The target was a nitroreductase family deazaflavin-dependent oxidoreductase from Methanothrix.

Target sequence: MPAFQRNLGKYISNPIIGNIMVIKTRGRKTGKTRFTPVYHALIGESIYCYQGKHLKGQWYLNVLANPDVEVLLPSGTLKGIAEEVSDPKEAAYAIRQILKSSGVWAFLYGFNPFTIEDAVLEKKVQKMPVIRIKRAIK

Starting binder sequence: PDDEERKEVLKELRKFLKKQKKKAKKVAKKIIKVLRNSDDDEPIEINFGIPGDEDGFQVFSRDELKFLLKLLNQNIEINKELLRQIN

A model of the two together, with the target as the first chain:
């Protein structure tokens, strides 16, 4: 097994620190590659991640400008197409799943993601952008 | 990824793990201070200052705060070990 892939699995597949992936994006103006660790969840065949309401992460801005991304996972690299989730129910469900798999951070956002009602969750997370990544075909 | 991309990924993972460990220590210190300053069973209102709701206060029982502290300590120890391994 290649040393890089084996070591990557150690760092991002530990449930105590949460489910992390590395998203590869390209800069809006420069085209330069950026690698950003983010928390994520797999829902169906799609990978979801989010941007906190007070964060202005460069990866998120890059995704909006260029939706062609790669995702580095313990299982390998996936080429994907990223899209911002516009449906508030889909976005809230995704955030719930991501937080449930983020270790202690699940409990520090001002609500309990395991017990909060759907309607209340939707209101609390409406300013947290959610990105859905689907496998690129070809 | 190629060798240069692998180095950049590991560099970014180190930065991320250091940041998460620092946040966990900050939150743990705050919980410890609150638990020391309150001996009763009344719910404790606390603002962690975590991204997403900086003005939001959460209400916890003492038992819930002790549980969170245990999880934070586990997170800190795992982060320490992972950071050692990346280098």
């Amino acid at each position: 097994m290649p040393a890089f892939q084996r070591n990557l699995g150690k760092y991002i597949s530990n449930p105590i620190i949460g489910n992390i992936m590395v998203i590869k994006t390209r800069g809006r103006k420069t085209g330069k590659t950026r690698f950003t660790p983010v928390y994520h969840a797999l829902i169906g065949e799609s990978i979801y991640c989010y941007q906190g309401k007070h964060l202005k992460g460069q990866w998120y801005l890059n995704v909006l400008a260029n939706p062609d991304v790669e995702v580095l996972l313990p299982s390998g690299t996936l080429k994907g197409i990223a899209e911002e989730v516009s449906d508030p129910k889909e976005a809230a469900y995704a955030i719930r799943q991501i937080l449930k798999s983020s270790g202690v951070w699940a409990f520090l956002y001002g609500f309990n993601p395991f017990t909060i009602e759907d309607a209340v969750l939707e209101k609390k997370v409406q300013k947290m952008p959610v990105i859905r990544i689907k496998r690129a075909i070809k | 990824p190629d060798d240069e991309e692998r180095k950049e990924v590991l560099k970014e993972l180190r930065k991320f793990l250091k940041k998460q460990k620092k946040k966990a220590k900050k939150v743990a210190k705050k919980i410890i201070k609150v638990l020391r300053n309150s001996d009763d069973d009344e719910p404790i209102e606390i603002n962690f200052g975590i991204p997403g709701d900086e003005d939001g206060f959460q209400v916890f029982s003492r038992d819930e705060l002790k549980f969170l502290l245990k999880l934070l300590n586990q997170n800190i120890e795992i982060n320490k070990e992972l950071l050692r391994q990346i280098n």

All structures and binding effects described here were predicted by computation, and none was measured.

## Variant 1: arginines in helix 1

The starting binder, the first parent sequence, received E12→R, L13→R and A24→V in helix 1 and I86→L in helix 2. E12 had touched target F35 and P37, and L13 target Y11, I12, V22 and P37. A24 had met target W105, and I86 target Y11.

Predicted affinity decreased. R13 kept only target V22, R12 lay near the like charge of target R34, and L86 made no stable contact. Positive charge probably suited this largely nonpolar patch poorly.

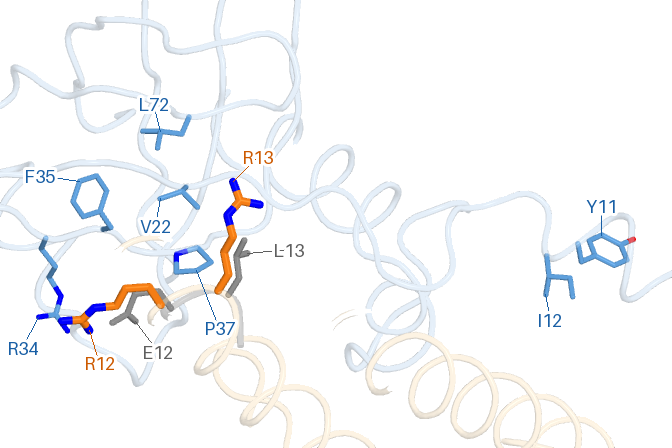
L13→R and E12→R near target V22, R34 and P37, with old side chains gray, new ones orange and target residues blue. The close-ups each come from a single predicted structure, whose polar contacts are dashed; the description keeps to bonds found in a majority of the models.

## Variant 2: nonpolar groups in helix 2

Q74→W and N75→I replaced amides that had grazed target I16, while I86→W enlarged a neighbor of target Y11.

The variant scored below the parent sequence. I75 engaged target I16 and V104, but W74 found no steady partner and binder I78 lost target I17. The added bulk may have disturbed the seating of the helix.

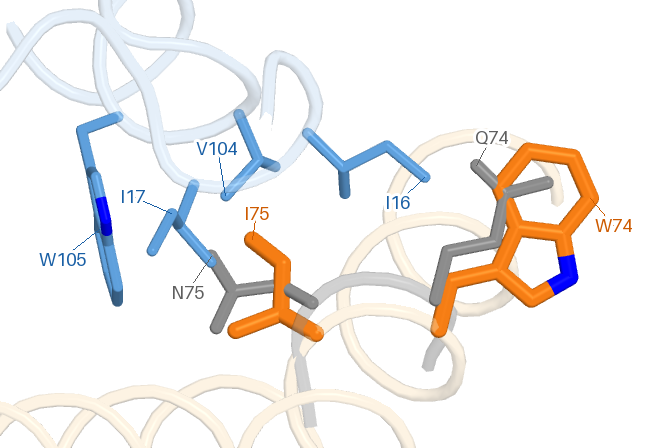
N75→I and Q74→W near target I16, I17 and V104.

## Variant 3: helix, loop and strand

F16→M, A24→W, I50→V and Q58→T came together. F16 had rested on target I20, P37 and Y39, A24 on target W105, and loop residue I50 on target L108. Q58, in strand 2, had hydrogen-bonded to the target backbone at F107 and G110.

The predicted effect was negative. Although W24 and V50 reached further, M16 lost target Y39 and T58 lost the backbone bonds, plausibly because threonine was too short to span the gap.

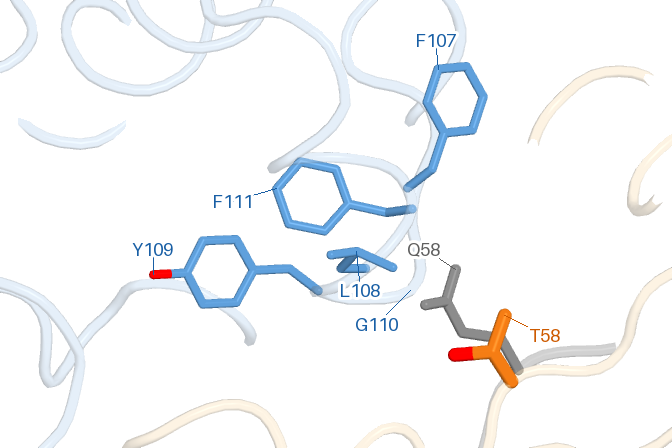
Q58→T beside target F107 and G110.

## Variant 4: three aromatic rings

This variant combined L13→F, F16→Y, E54→Y and I78→V. L13 and F16 had shared target P37, loop residue E54 had brushed target H54, and I78 had met target N14, I16 and I17.

The set was expected to reduce affinity. Y16 hydrogen-bonded to target Y39 and Y54 reached target Y109 and G110, but F13 exchanged target I12 and V22 for I20, and V78 lost target N14. The original aliphatic shapes may have fitted more closely.

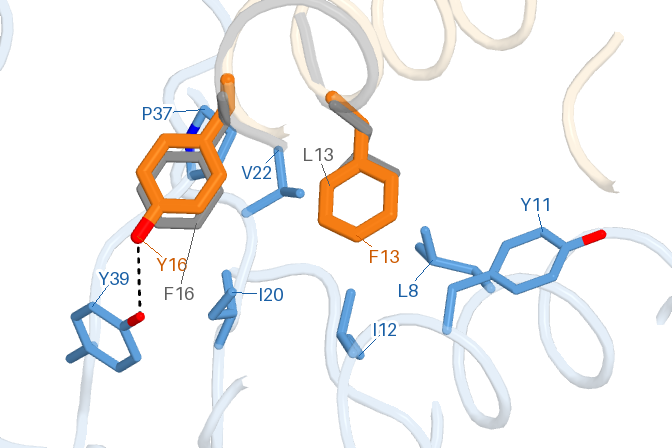
L13→F and F16→Y near target I12, P37 and Y39.

## Variant 5: modest changes in size

The substitutions were Q20→E, G52→A, L68→I and Q74→L. Q20 had hydrogen-bonded to target Y39, and the G52 backbone to target K53. L68 had contacted target F107, and Q74 had grazed target I16.

Predicted affinity was essentially unchanged, and the parent sequence stayed. E20 bonded to both target Y39 and W105, I68 added target L108, and L74 settled against target I16. Loss of the bond to target K53 may have offset these gains.

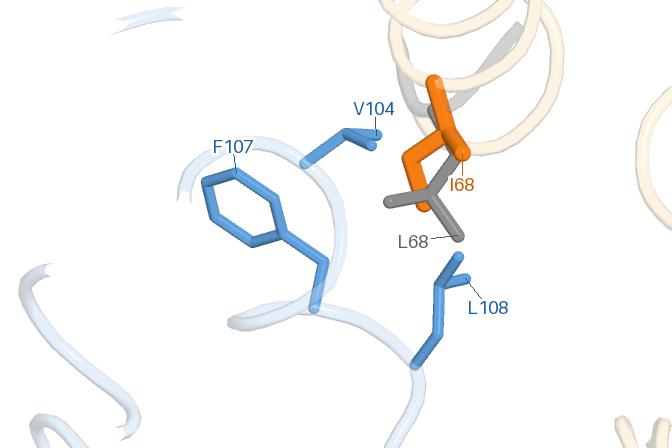
L68→I near target F107 and L108.

## Variant 6: proline in helix 1

E5→L and L10→P accompanied K23→S and L68→V. E5 had formed a salt bridge with target K24, and L10 had touched target F4 and Y11. K23 and L68 had met target W105 and F107, respectively.

These changes were predicted to diminish binding. The salt bridge vanished, P10 had no lasting contact, and binder P1 and R6 lost target F4. Proline, which lacks a backbone hydrogen-bond donor, probably distorted the helix.

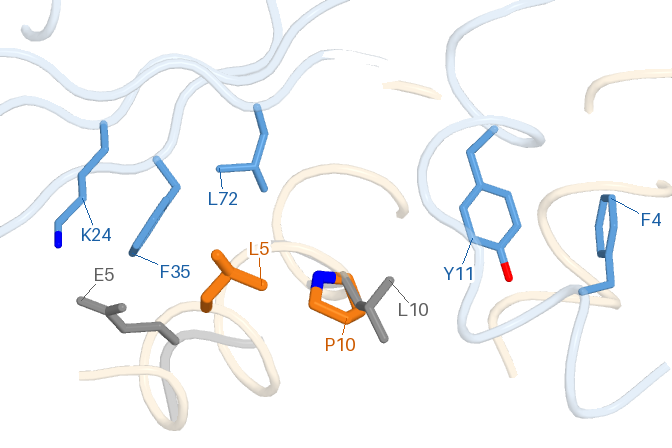
E5→L and L10→P near target F4, Y11 and K24.

## Variant 7: late in helix 1

Q20→F replaced the hydrogen-bond partner of target Y39, while K23→Y and A24→I altered two neighbors of target W105.

Predicted affinity fell. Both new rings met target W105, but the hydrogen bond disappeared and I24 only skimmed target V104 and L108. Three bulky groups may have crowded one another around the indole.

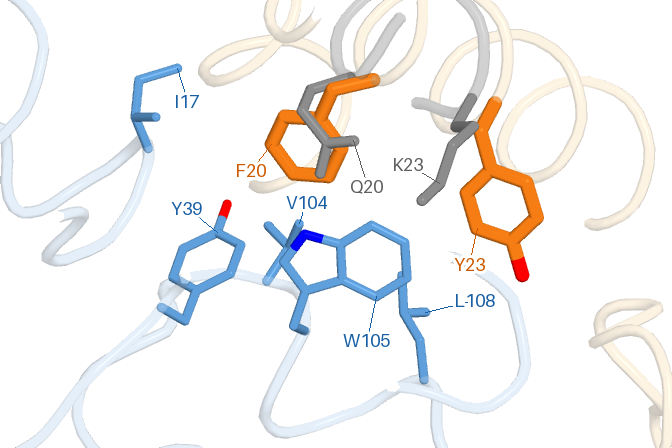
Q20→F and K23→Y near target Y39 and W105.

## Variant 8: glutamates and phenylalanines

Q20→E returned with D53→F, G56→E and L82→F. Q20 had bonded to target Y39 and L82 had touched target Y11. In the binder loop, D53 had brushed target K53 and Y109, and G56 had lacked a steady partner.

Predicted affinity increased, and this variant became the parent sequence. F53 nestled among target L99, Y109, F111 and M128, while E56 lay against target G110 and F111 and formed a salt bridge with target K124. E20 bonded to target Y39 and W105, and F82 added target K10 and I17. The loop's new nonpolar and ionic pairings were the likeliest cause, although no substitution was tested alone.

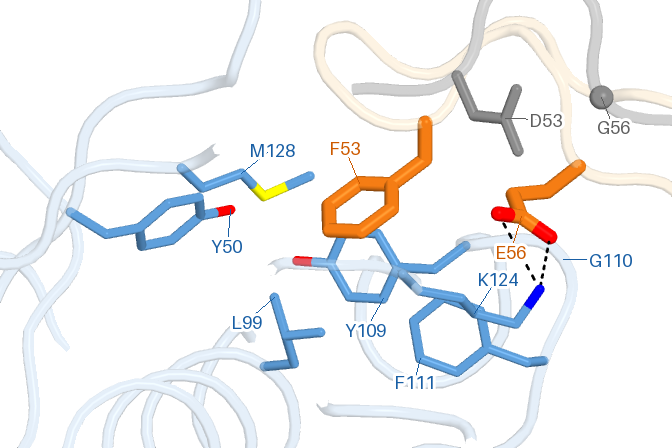
D53→F and G56→E near target L99, Y109, F111, K124 and M128.

## Variant 9: along helix 2

F57→Q, L72→M, N75→Y and F82→H were introduced. F57 had grazed target G110, L72 had contacted target V104 and L108, and N75 had bonded to the backbone of target I16. F82 had met target K10, Y11 and I17.

The variant scored about level with the parent sequence and was not retained. M72 added target W105, and Y75 traded the hydrogen bond for broader nonpolar contact, while H82 kept only target Y11. Gains and losses may have cancelled.

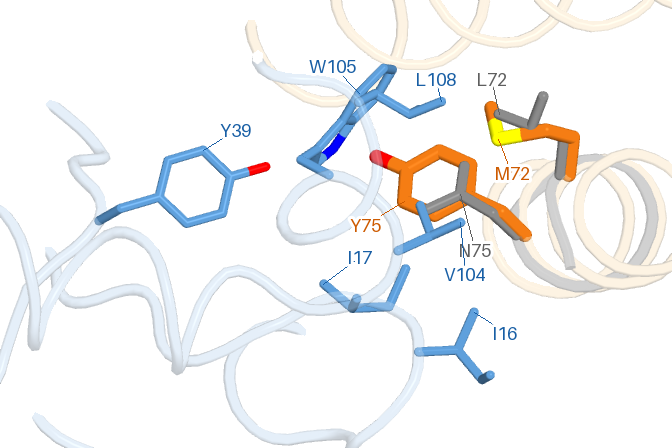
N75→Y and L72→M near target I16, V104 and W105.

## Variant 10: redistributing polarity

E12→M and L13→Q were combined with F48→Q and L71→A. E12 had touched target F35, and L13 target Y11 and I12. Loop residue F48 had met target L108, and L71 target F107.

The combination was expected to reduce affinity. Q13 contacted target G9, I12 and P37, but binder V9 lost target F4 and V22, and A71 no longer reached target F107. Poorer nonpolar coverage was a plausible reason.

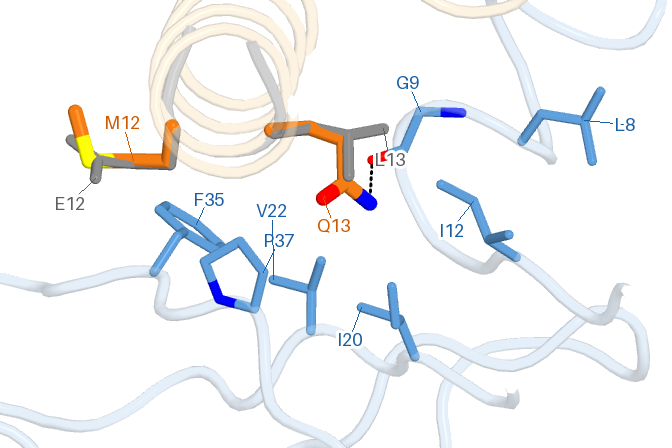
L13→Q and E12→M near target I12, F35 and P37.

## Variant 11: methionine and two valines

Q58→M replaced an amide bonded to the target backbone at G110 and F111. L72→V shortened a neighbor of target V104 and L108, and I86→V one of target Y11.

The predicted effect was neutral, leaving the parent sequence in place. M58 lay against target L108 and G110, V72 largely withdrew, and V86 kept target Y11. Nonpolar contact at binder position 58 perhaps compensated for the hydrogen bonds.

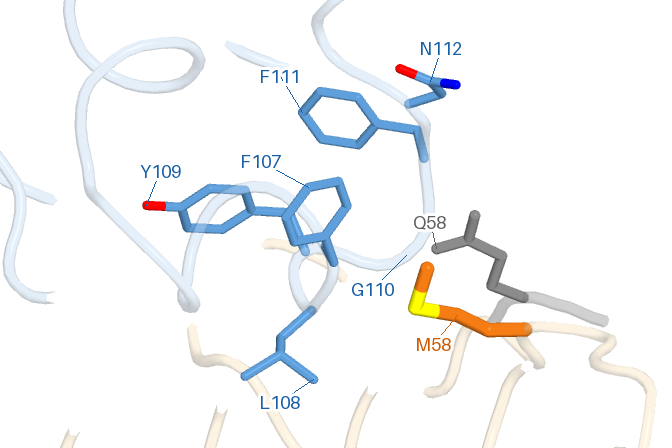
Q58→M beside target L108, G110 and F111.

## Variant 12: hydroxyls and a carboxylate

This variant carried E20→S, V27→E and F82→Y. E20 had bonded to target Y39 and W105, V27 had brushed target W105 and L108, and F82 had met target K10, Y11 and I17.

Predicted affinity hardly moved, and nothing was carried forward. S20 lost both bonds, E27 contacted target L108, and Y82 bonded to target N14 and the backbone of target K10. Either the changes balanced or these hydrogen bonds contributed little.

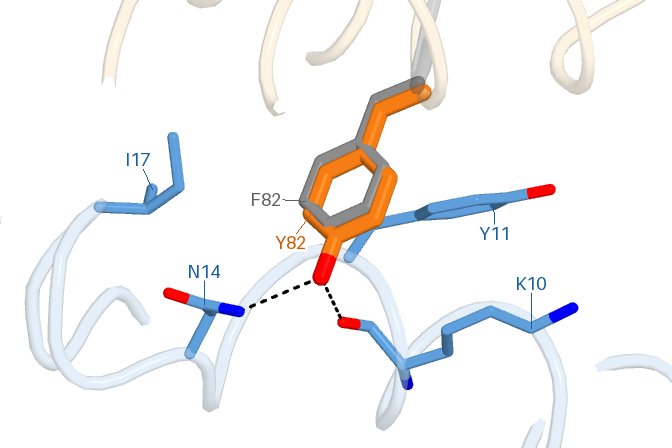
F82→Y near target K10, Y11 and N14.

## Variant 13: larger side chains

F16→W enlarged the ring lying on target I20, P37 and Y39. A24→L and F48→Y enlarged the partners of target W105 and L108, respectively.

The variant scored far below the parent sequence. All three positions kept their partners, but binder F53 lost target L99, binder L68 lost target F107, and binder E20 lay less closely against target Y39. Extra volume may have shifted the binder, though the contacts did not explain so large a drop.

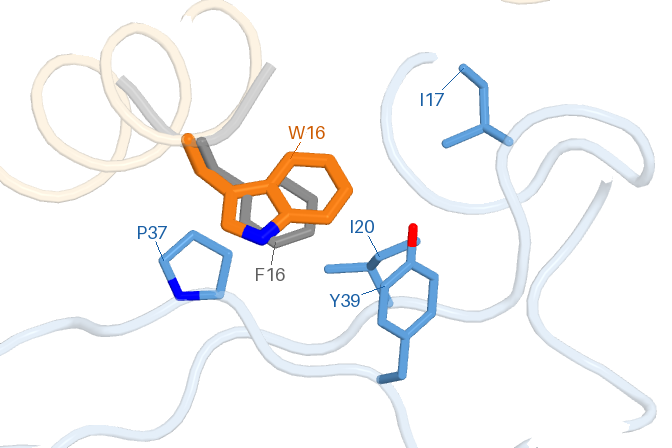
F16→W near target I20, P37 and Y39.

## Variant 14: fewer charges

The substitutions were K23→I, E56→L and I78→Y. K23 had touched target W105, E56 had paired with target K124, and I78 had met target N14, I16 and I17.

Together they were predicted to diminish binding. I23 kept its partner and Y78 gained hydrogen bonds to target K10 and N14, but L56 contacted only target Y109 and G110. The missing salt bridge was a likely contributor.

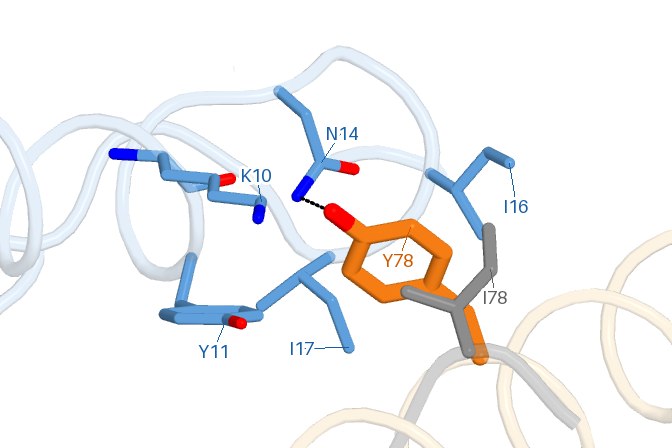
I78→Y near target K10, N14 and I16.

## Variant 15: moving the acids of helix 1

L10→D and E12→W changed the neighbors of target F4 and F35, respectively. E20→L replaced the carboxylate bonded to target Y39 and W105.

No clear change in affinity was predicted, and the parent sequence stood. D10 bonded to the backbone of target A3, W12 covered target F35 and P37, and L20 met target Y39 and W105. Those two target rings apparently accepted nonpolar contact in place of hydrogen bonds.

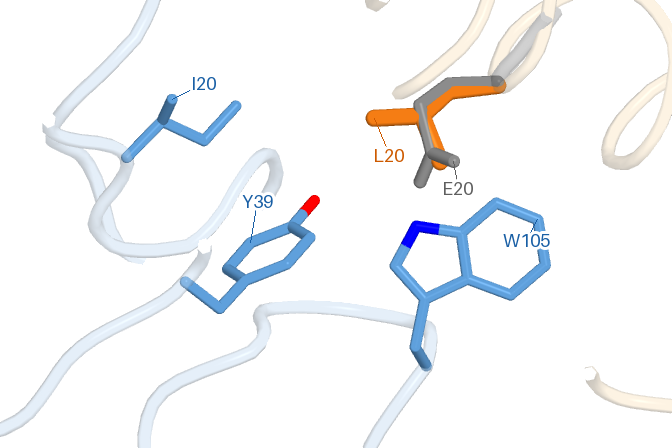
E20→L near target Y39 and W105.

## Variant 16: near both termini

L10→F altered a helix 1 residue touching target F4. Q85→E and I86→M altered two helix 2 residues touching target Y11.

The set was expected to enhance affinity and became the new parent sequence. F10 spanned target F4, L8 and Y11. E85 formed a salt bridge with target K10 and a hydrogen bond with target Y11, which M86 still contacted. Gripping one target helix with both binder helices probably helped, though the individual contributions were not separated.

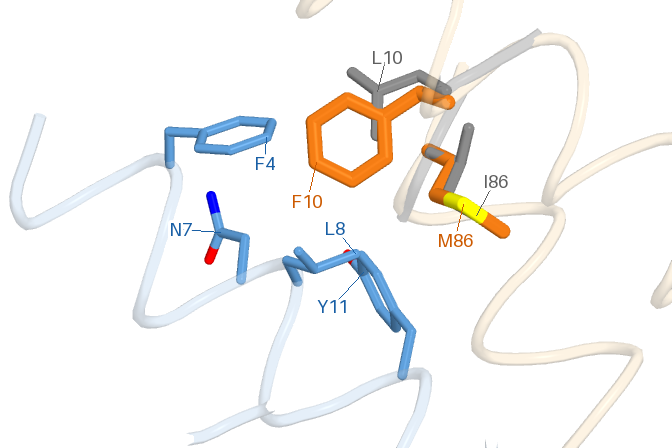
L10→F and I86→M near target F4, L8 and Y11.

## Variant 17: the face of helix 1

E8→Q, L13→F, L17→A and A24→H came together. E8 had contacted target F35, and L13 target Y11, I12 and P37. L17 had grazed target I17, and A24 had met target W105.

Predicted affinity decreased. F13 reached more of the target and H24 hydrogen-bonded to target W105, yet binder P1 and V9 lost target F4. The larger residues may have gained local contacts by displacing the start of the helix.

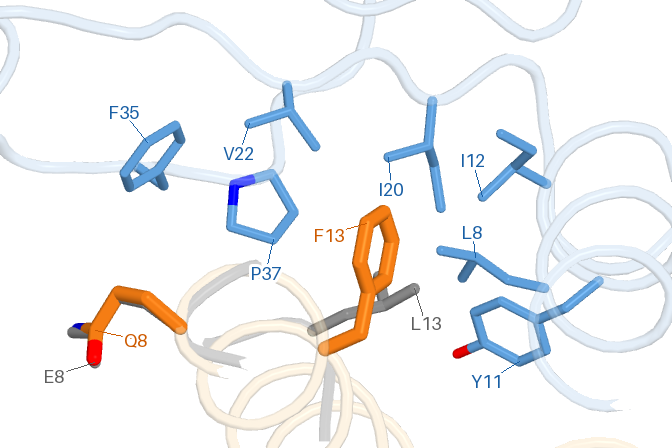
L13→F and E8→Q near target Y11, I12, F35 and P37.

## Variant 18: the first residue and helix 2

P1→M and L68→I changed the partners of target F4 and F107, respectively. N75→F replaced the amide bonded to the backbone of target I16.

The predicted effect was negligible, and the parent sequence was kept. Binder M1 added target F35 and L72, I68 added target L108, and F75 covered target I16, I17, V104 and W105. The lost hydrogen bond may have offset the wider coverage.

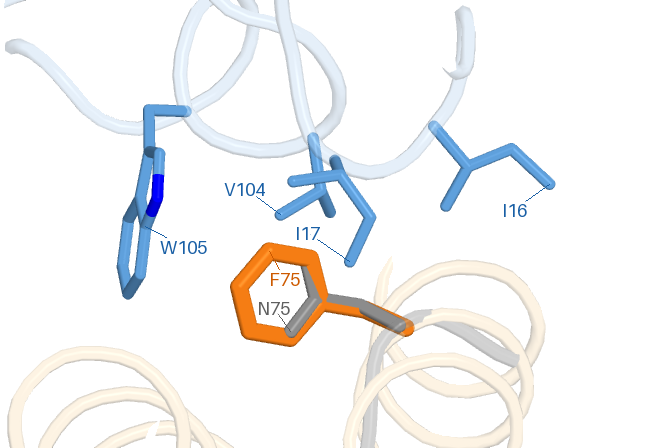
N75→F near target I16, I17, V104 and W105.

## What the predictions favored

The best design was variant 16, which carried L10→F, Q20→E, D53→F, G56→E, L82→F, Q85→E and I86→M. It scored above the starting binder, and its interface was predicted with confidence.

Final binder sequence: PDDEERKEVFKELRKFLKKEKKKAKKVAKKIIKVLRNSDDDEPIEINFGIPGFEDEFQVFSRDELKFLLKLLNQNIEINKEFLREMN

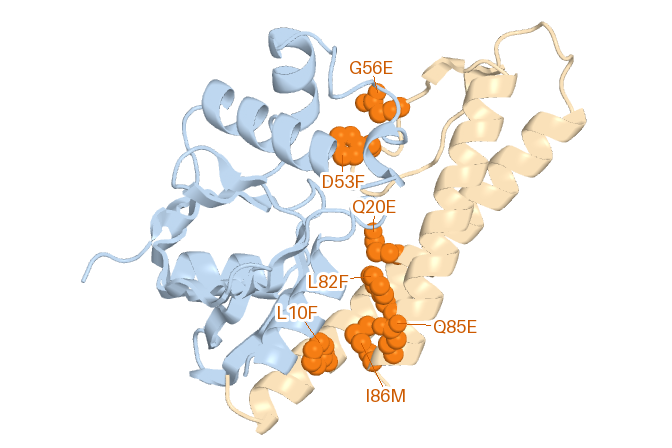
The final complex, with the target pale blue, the binder pale orange and side chains that differ from the start as orange spheres.

The predictions favored aromatic rings on underused nonpolar patches, together with acids facing target lysines. Binder F53 occupied the patch around target Y109 and F111, with E56 paired to target K124. Binder F10 covered target F4, L8 and Y11, with E85 paired to target K10. Because substitutions always came in groups, these preferences remained inferences.

Elsewhere in the binder, the predictions favored keeping aliphatic L13 and I78, aromatic F16 and F48, the long chain of K23 and the small A24, since every variant altering one of them scored below its parent sequence. Positions 20, 58, 68, 75 and 82 tolerated more than one kind of side chain. The changes to avoid, by these predictions, were polar or charged groups at 13, proline within helix 1, removal of the salt bridges at 5 and 56, and extra bulk at 13, 16 or 24, even where it added contacts.